# Mutating a minibinder against a DUF393 protein

The target is a DUF393 domain-containing protein from Pseudomonadota.

Target sequence: MAKLEIFYNSACPVCAAGINSQRQRMAQDMTAWKDIATDENLVCEIGAALDTVRHSLHVRDETGTIFVGADAIARLMLETPGQRWLGRLMMWPPFRPVSRFLYDRFADQLFAWNKRHGRW

Starting binder, 87 residues: SRKVAILIYAYALVFALNFFGFSEDTLFRFVKKARKAFGLTDEEAEEMERLIEVSSSGEDSEEAEELMKKLAEKYLREARREARRRQ

The site is largely helical and hydrophobic, including target Met77, Trp85, Leu89, Phe95 and Leu102, and is bordered by a loop containing Gly82 and Gln83. None of these binders was made or tested; all structures and binding effects are predictions. Mutations are always in the binder, and each variant is built on the running best and compared with it.

## Asn18→Tyr, Ala72→His

Q: Asn18 grazes the target around Arg25, and Ala72 rests against target Trp92 and Phe95. What is the predicted effect of these mutations on binding?

A: Negative, and strongly so. Tyr18 meets target Gln83, Trp85 and Leu86, and His72 adds Pro94, but binder Tyr11 loses its hydrogen bond to target Ser99. Extra bulk at 72 may displace the binder.

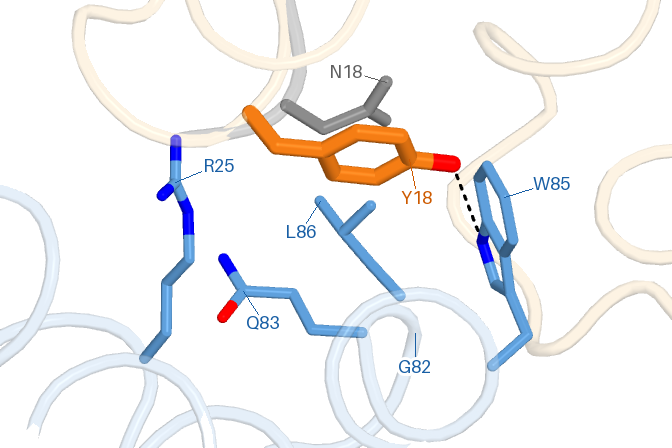
Asn18→Tyr with the old binder overlaid on the new pose: old side chain gray, new one orange, and target residues, including Arg25 and Trp85, blue. Only one of the repeated predictions is pictured each time, with dashes for its possible hydrogen bonds; a bond that most other predictions lack is treated as absent in the text.

## Val14→Leu, Phe15→Tyr, Asn18→Tyr

Q: Val14 touches target Trp85 and Leu86, which Asn18 only brushes, and Phe15 contacts target Met77, Leu86 and Met90. What is the modelled consequence for binding?

A: Essentially none, so the starting design stays. Tyr15 keeps its partners and hydrogen-bonds to the backbone of target Leu86, a residue that Tyr18 gains and Leu14 loses. These changes may cancel out.

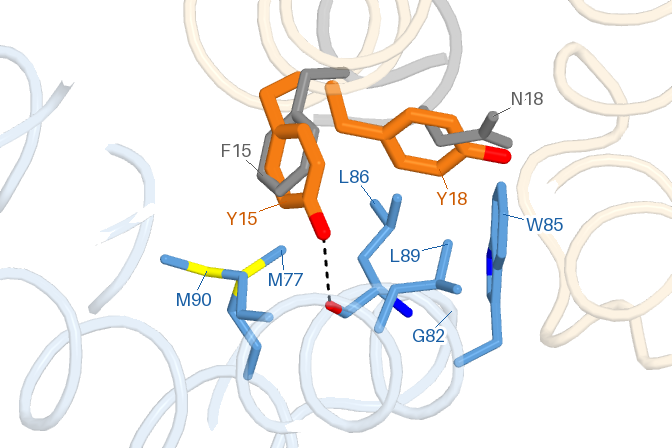
Phe15→Tyr and Asn18→Tyr beside target Met77, Trp85 and Leu86.

## Tyr11→Leu, Glu59→Asp, Ala64→Pro

Q: Tyr11 contacts target Leu89, Phe95 and Val98 and hydrogen-bonds to Ser99. Glu59 skims target Gly82 and Trp85, and Ala64 touches Trp85. Is predicted binding lower or higher afterward?

A: Lower. Leu11 finds no stable partner, and Asp59 stays peripheral. Pro64 still meets target Trp85, but proline lacks a backbone NH and may distort binder helix 4.

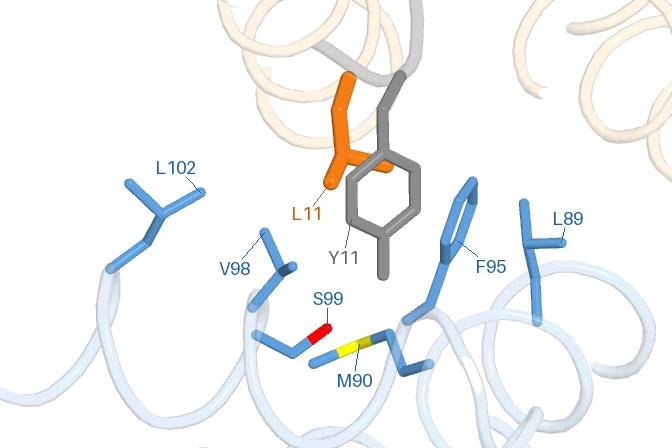
Tyr11→Leu beside target Leu89, Phe95 and Ser99.

## Val4→Ile, Phe15→Ile, Glu73→Arg

Q: Val4 has no lasting contact, Phe15 lies against target Met77, Leu86 and Met90, and Glu73 grazes target Trp92. If built, would this variant be expected to beat the running best?

A: Most likely, yes, and it becomes the running best. Arg73 settles against target Trp92, plausibly because its cationic group suits an aromatic ring. Ile4 makes no lasting contact and Ile15 hardly any, so the contacts explain the gain only partly.

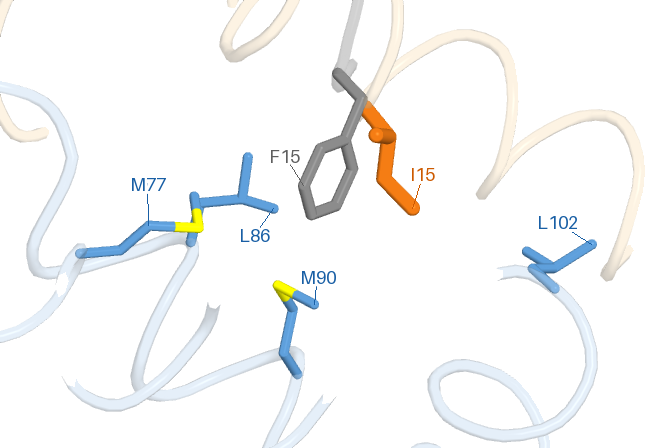
Phe15→Ile beside target Met77, Leu86 and Met90.

## Tyr11→Leu, Ser61→Val

Q: Tyr11 touches target Leu89, Phe95, Val98 and Leu102 and hydrogen-bonds to Ser99, while Ser61, in a loop, brushes target Trp85. I only have budget for predicted improvements. Does this variant qualify?

A: It doesn't; predicted binding drops sharply. Leu11 keeps only target Phe95. Val61 reaches target Trp85, but binder Asp60 loses hydrogen bonds to the backbone of target Gly82 and Gln83, suggesting a disturbed binder loop.

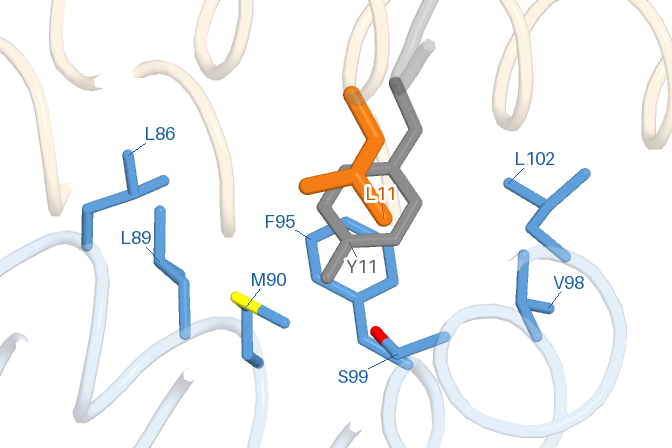
Tyr11→Leu beside target Phe95, Ser99 and Leu102.

## Ser55→Ala, Met68→Trp

Q: Ser55, in helix 3, touches target Trp85, and Met68, in helix 4, touches target Leu89 and Phe95. What is the computed effect on binding?

A: Positive, and both mutations carry forward. Ala55 stays against target Trp85, while Trp68 spans Trp85, Leu89 and Phe95. Its broad ring probably covers this hydrophobic patch better, though neither mutation is tested alone.

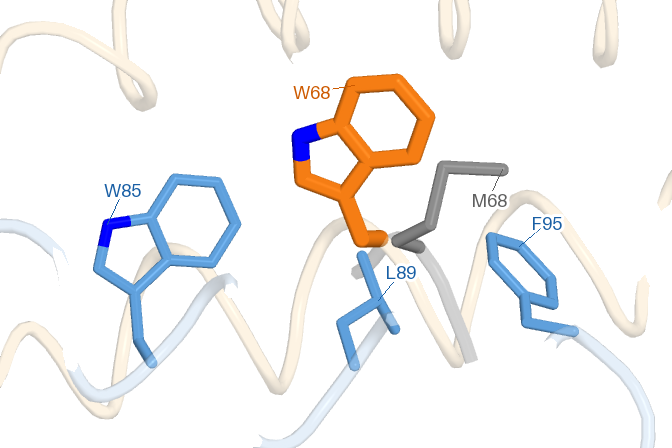
Met68→Trp beside target Trp85, Leu89 and Phe95.

## Val14→Leu, Ala64→Pro

Q: Binder Val14 contacts target Leu86, and Ala64 contacts target Trp85. Which word describes the predicted binding consequence?

A: Decline, a large one. Leu14 only skims the target, Pro64 keeps its partner, and binder Phe20 loses target Val14 and Gly18. Proline may again strain the helix.

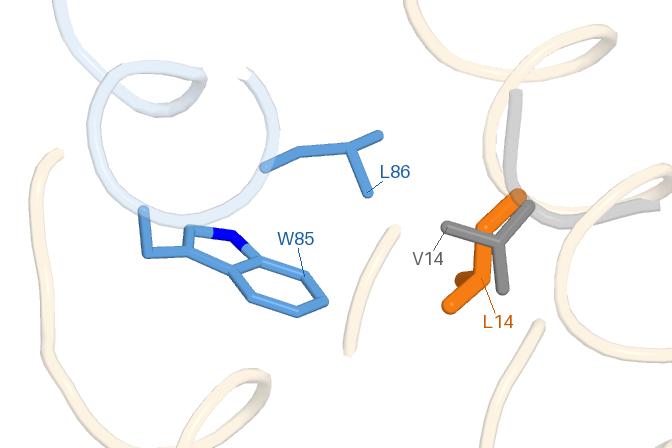
Binder Val14→Leu beside target Trp85 and Leu86.

## Tyr11→Thr, Ala55→Ile

Q: Tyr11 sits among target Met90, Phe95, Val98 and Leu102 and hydrogen-bonds to Ser99, while Ala55 touches target Trp85. Is modelled binding lower or higher afterward?

A: Much lower, and the binder cannot be placed reliably. Threonine may cover too little hydrophobic surface, or isoleucine may crowd target Trp85.

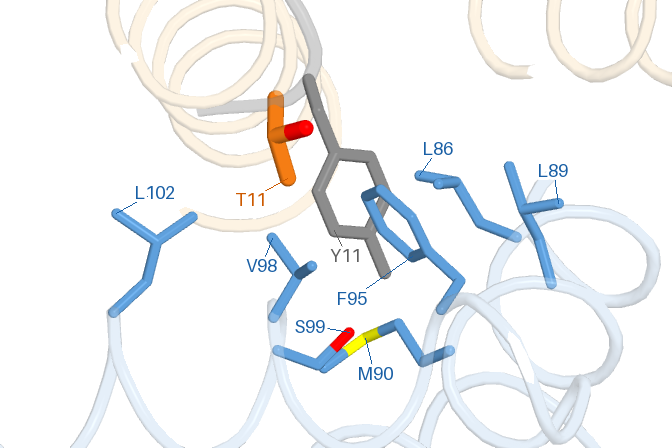
Tyr11→Thr beside target Met90, Phe95 and Ser99.

## Tyr11→Leu, Ile15→Phe

Q: Tyr11 holds those same contacts around target Ser99, while Ile15 has no stable partner. Would this variant be expected to outbind the running best?

A: Most likely, yes, and both mutations are kept. Leu11 touches target Phe95, Ser99 and Leu102, and the restored Phe15 reaches target Met77, Met90 and Leu102. The tyrosine hydrogen bond is thus dispensable here. Leucine's success probably depends on its neighbors, since neither earlier Leu11 variant combines Phe15 with Trp68, and both carry other mutations.

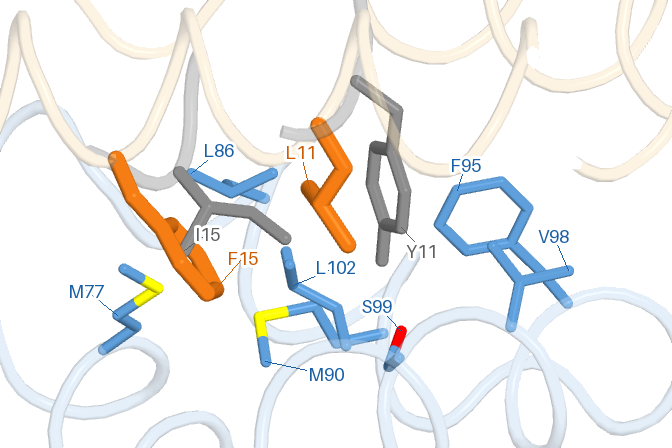
Tyr11→Leu and Ile15→Phe beside target Met77, Phe95 and Leu102.

## Phe19→Asn, Phe20→Tyr, Ala72→Tyr

Q: Phe19 contacts target Gln22, Ile73 and Met77, Phe20 contacts target Val14 and Gly18, and Ala72 touches target Phe95. Does this variant fit a budget reserved for predicted improvements?

A: It doesn't; computed binding falls steeply. Asn19 makes only glancing contacts, and Tyr20 keeps just target Gly18. Tyr72 adds target Trp92 and Pro94, but binder Leu11 leaves target Ser99 and Leu102. Lost hydrophobic packing probably outweighs the additions.

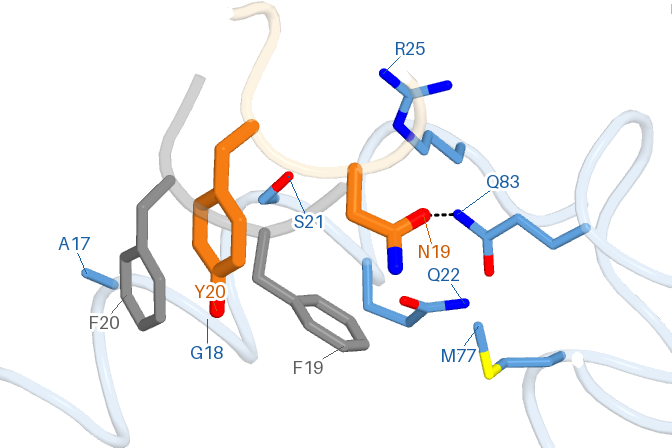
Phe19→Asn and Phe20→Tyr beside target Gly18, Gln22 and Met77.

## Leu11→Ala, Glu65→Lys

Q: Leu11 touches target Phe95, Ser99 and Leu102. Glu65 lies against target Trp85 and forms a salt bridge with Arg88. What is the predicted effect?

A: Negative, severely so, with no dependable model of the complex. Alanine probably leaves a cavity, and lysine may repel target Arg88.

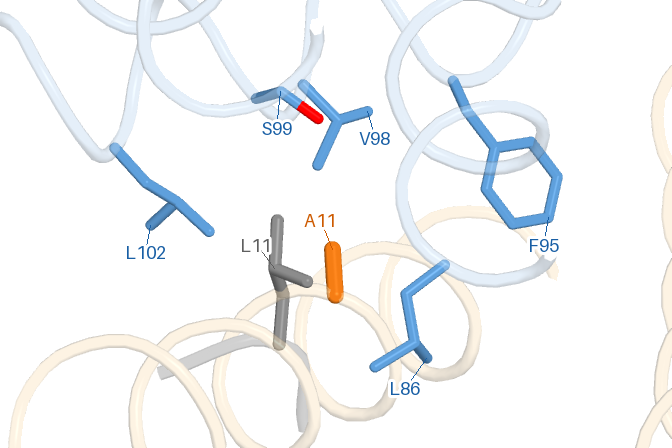
Leu11→Ala beside target Phe95, Ser99 and Leu102.

## Asn18→Ser, Trp68→Tyr

Q: Asn18 makes a backbone hydrogen bond to target Arg25, and Trp68 covers target Trp85, Leu89 and Phe95. Which word sums up the modelled change in binding?

A: Decline, by a wide margin. The binder's placement becomes uncertain, so contacts offer no explanation, though the smaller ring at 68 may underfill its patch.

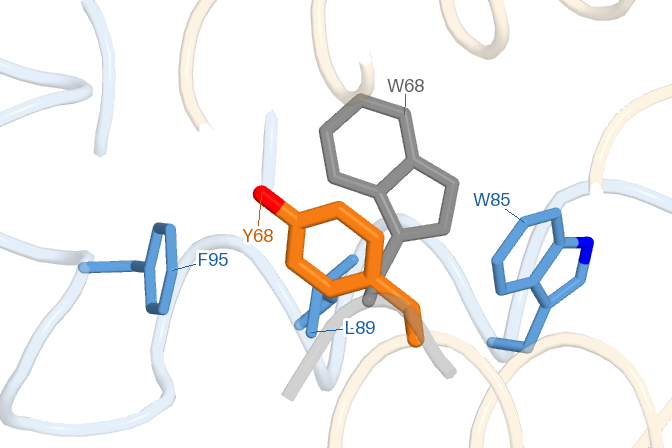
Trp68→Tyr beside target Trp85, Leu89 and Phe95.

## Lys69→Val, Ala72→Leu, Arg73→Asp

Q: Lys69 and Arg73 both contact target Trp92, and Ala72 touches target Phe95. Is expected binding lower or higher afterward?

A: Far lower, and no trustworthy arrangement emerges. Removing the long cationic side chains may leave target Trp92 uncovered, while leucine may be too bulky at 72.

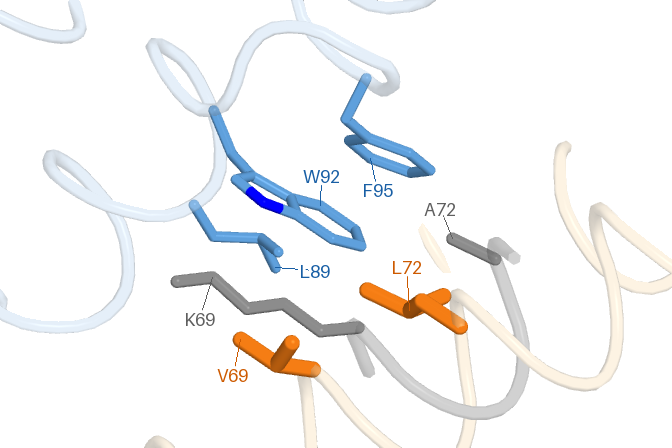
Ala72→Leu and Lys69→Val beside target Leu89, Trp92 and Phe95.

## Phe20→Leu, Lys69→Gly

Q: Phe20 rests on target Val14 and Gly18, and Lys69 on target Trp92. If built, would this variant beat the running best?

A: Probably not; it is predicted to fall far short, with its docking unresolved. Glycine removes the side chain and may loosen helix 4, and leucine may fit over target Gly18 less well than a flat ring.

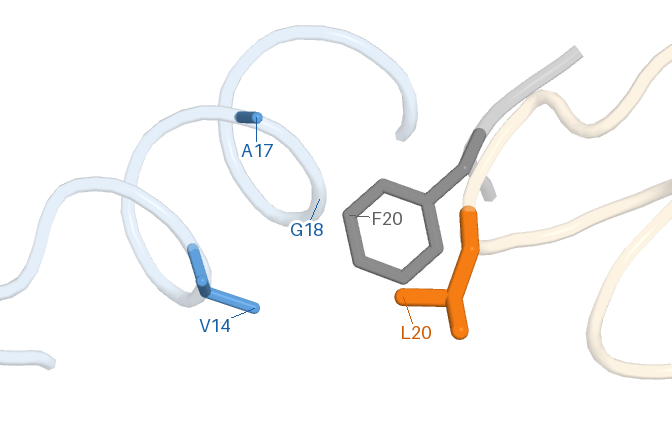
Phe20→Leu beside target Val14, Ala17 and Gly18.

## Phe19→Met, Phe20→Asn, Glu59→Asn

Q: The phenylalanines together cover target Val14, Gly18, Gln22, Ile73 and Met77, while Glu59 skims target Gly82 and Trp85. If I fund only improvements, does this variant qualify?

A: It doesn't; predicted binding goes far down. Met19 and Asn20 both disengage, Asn59 remains marginal, and binder Leu11 loses target Ser99 and Leu102. The rings may help seat all of helix 1.

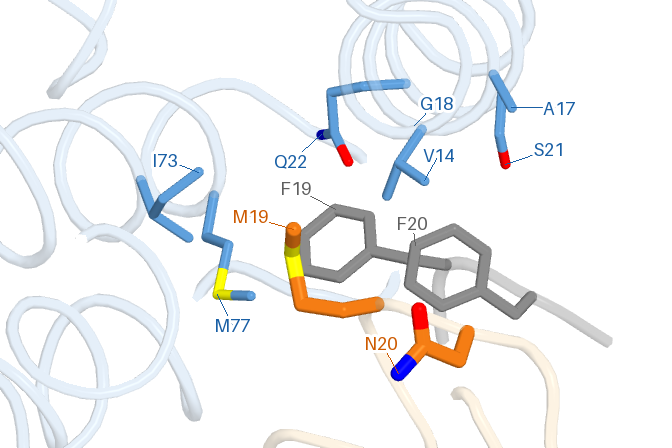
Phe19→Met and Phe20→Asn beside target Val14, Gly18, Ile73 and Met77.

## Glu65→Trp, Trp68→Leu

Q: Glu65 pairs with target Arg88, Trp68 contacts target Leu89 and Phe95, and both touch Trp85. What is the computed effect on binding?

A: Negative, heavily so, and the bound geometry is uncertain. Losing both the salt bridge and the large ring at 68 is a plausible cause.

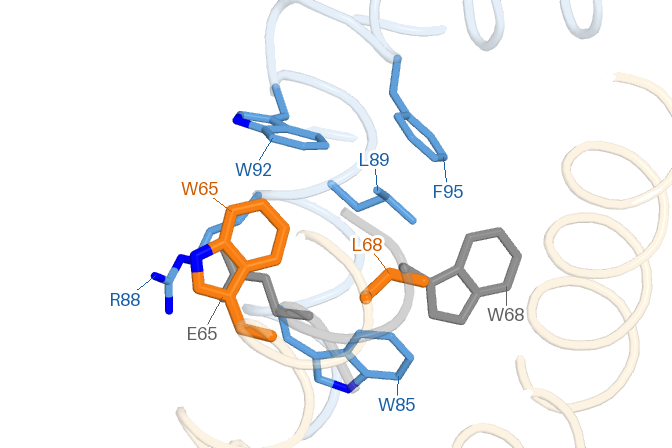
Glu65→Trp and Trp68→Leu beside target Trp85, Arg88 and Phe95.

## Ile8→Arg, Leu11→Ser, Lys69→His

Q: Ile8 touches target Phe101 and Leu102, Leu11 touches target Phe95, Ser99 and Leu102, and Lys69 meets target Trp92. Which word describes the predicted consequence?

A: Decline, a steep one, without a reliable bound structure. Arginine and serine probably suit this oily surface poorly, since burying polar groups is costly.

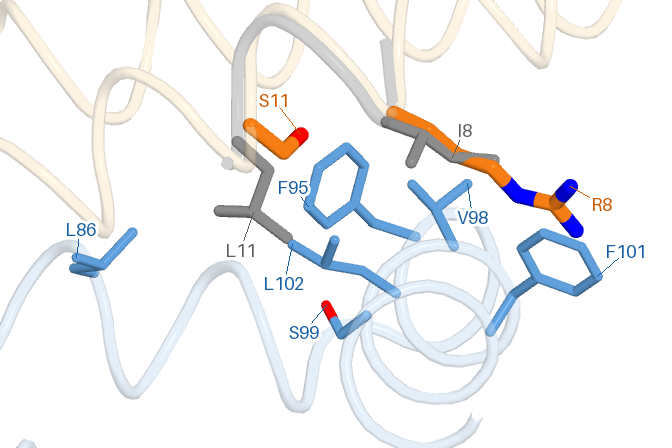
Leu11→Ser and Ile8→Arg, overlaid on the earlier design's pose, beside target Phe95, Phe101 and Leu102.

## Ala64→Pro, Trp68→Met

Q: Both old residues touch target Trp85, and Trp68 also reaches Leu89 and Phe95. Is modelled binding lower or higher afterward?

A: Much lower. Pro64 keeps target Trp85 but Met68 loses it, and binder Ile8 leaves target Phe101 and Leu102. Helix strain and reduced coverage may both contribute.

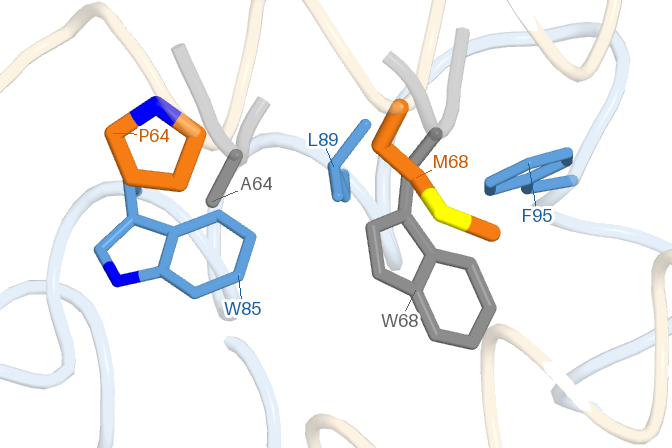
Trp68→Met and Ala64→Pro beside target Trp85, Leu89 and Phe95.

## What this target wants

The best design overall carries Val4→Ile, Tyr11→Leu, Ser55→Ala, Met68→Trp and Glu73→Arg. It is predicted to bind far better than the start, through a confidently modelled interface.

Final sequence: SRKIAILIYALALVFALNFFGFSEDTLFRFVKKARKAFGLTDEEAEEMERLIEVASSGEDSEEAEELWKKLARKYLREARREARRRQ

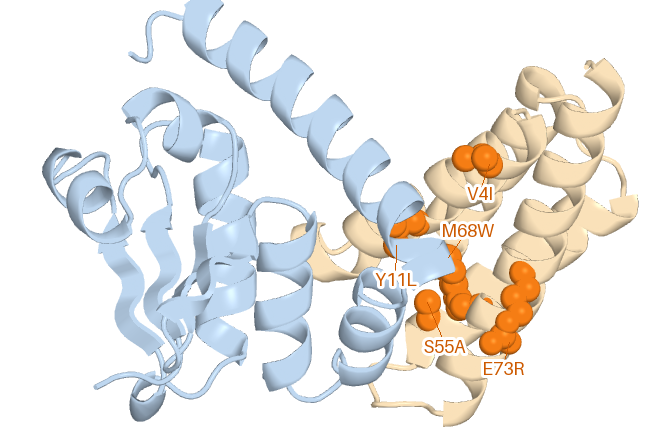
The final complex, with the target pale blue, the binder pale orange and side chains that differ from the start as orange spheres.

Because mutations always come in groups, preferences at single positions are inferences. On binder helix 1, the predictions favor hydrophobic side chains: Ile8 and Leu11 near target Leu102, Phe15 and Phe19 around target Met77, and Phe20 over target Gly18.

On helix 4, they favor a large aromatic Trp68 across target Trp85, Leu89 and Phe95, with long, cationic Lys69 and Arg73 against target Trp92. They also favor keeping binder positions 55, 64 and 72 small, and retaining acidic Asp60 and Glu65 opposite target Arg84 and Arg88.

They disfavor proline at 64, small or small polar residues at 11, bulk at 72, and replacement of binder Phe19, Phe20, Glu65, Trp68 or Lys69.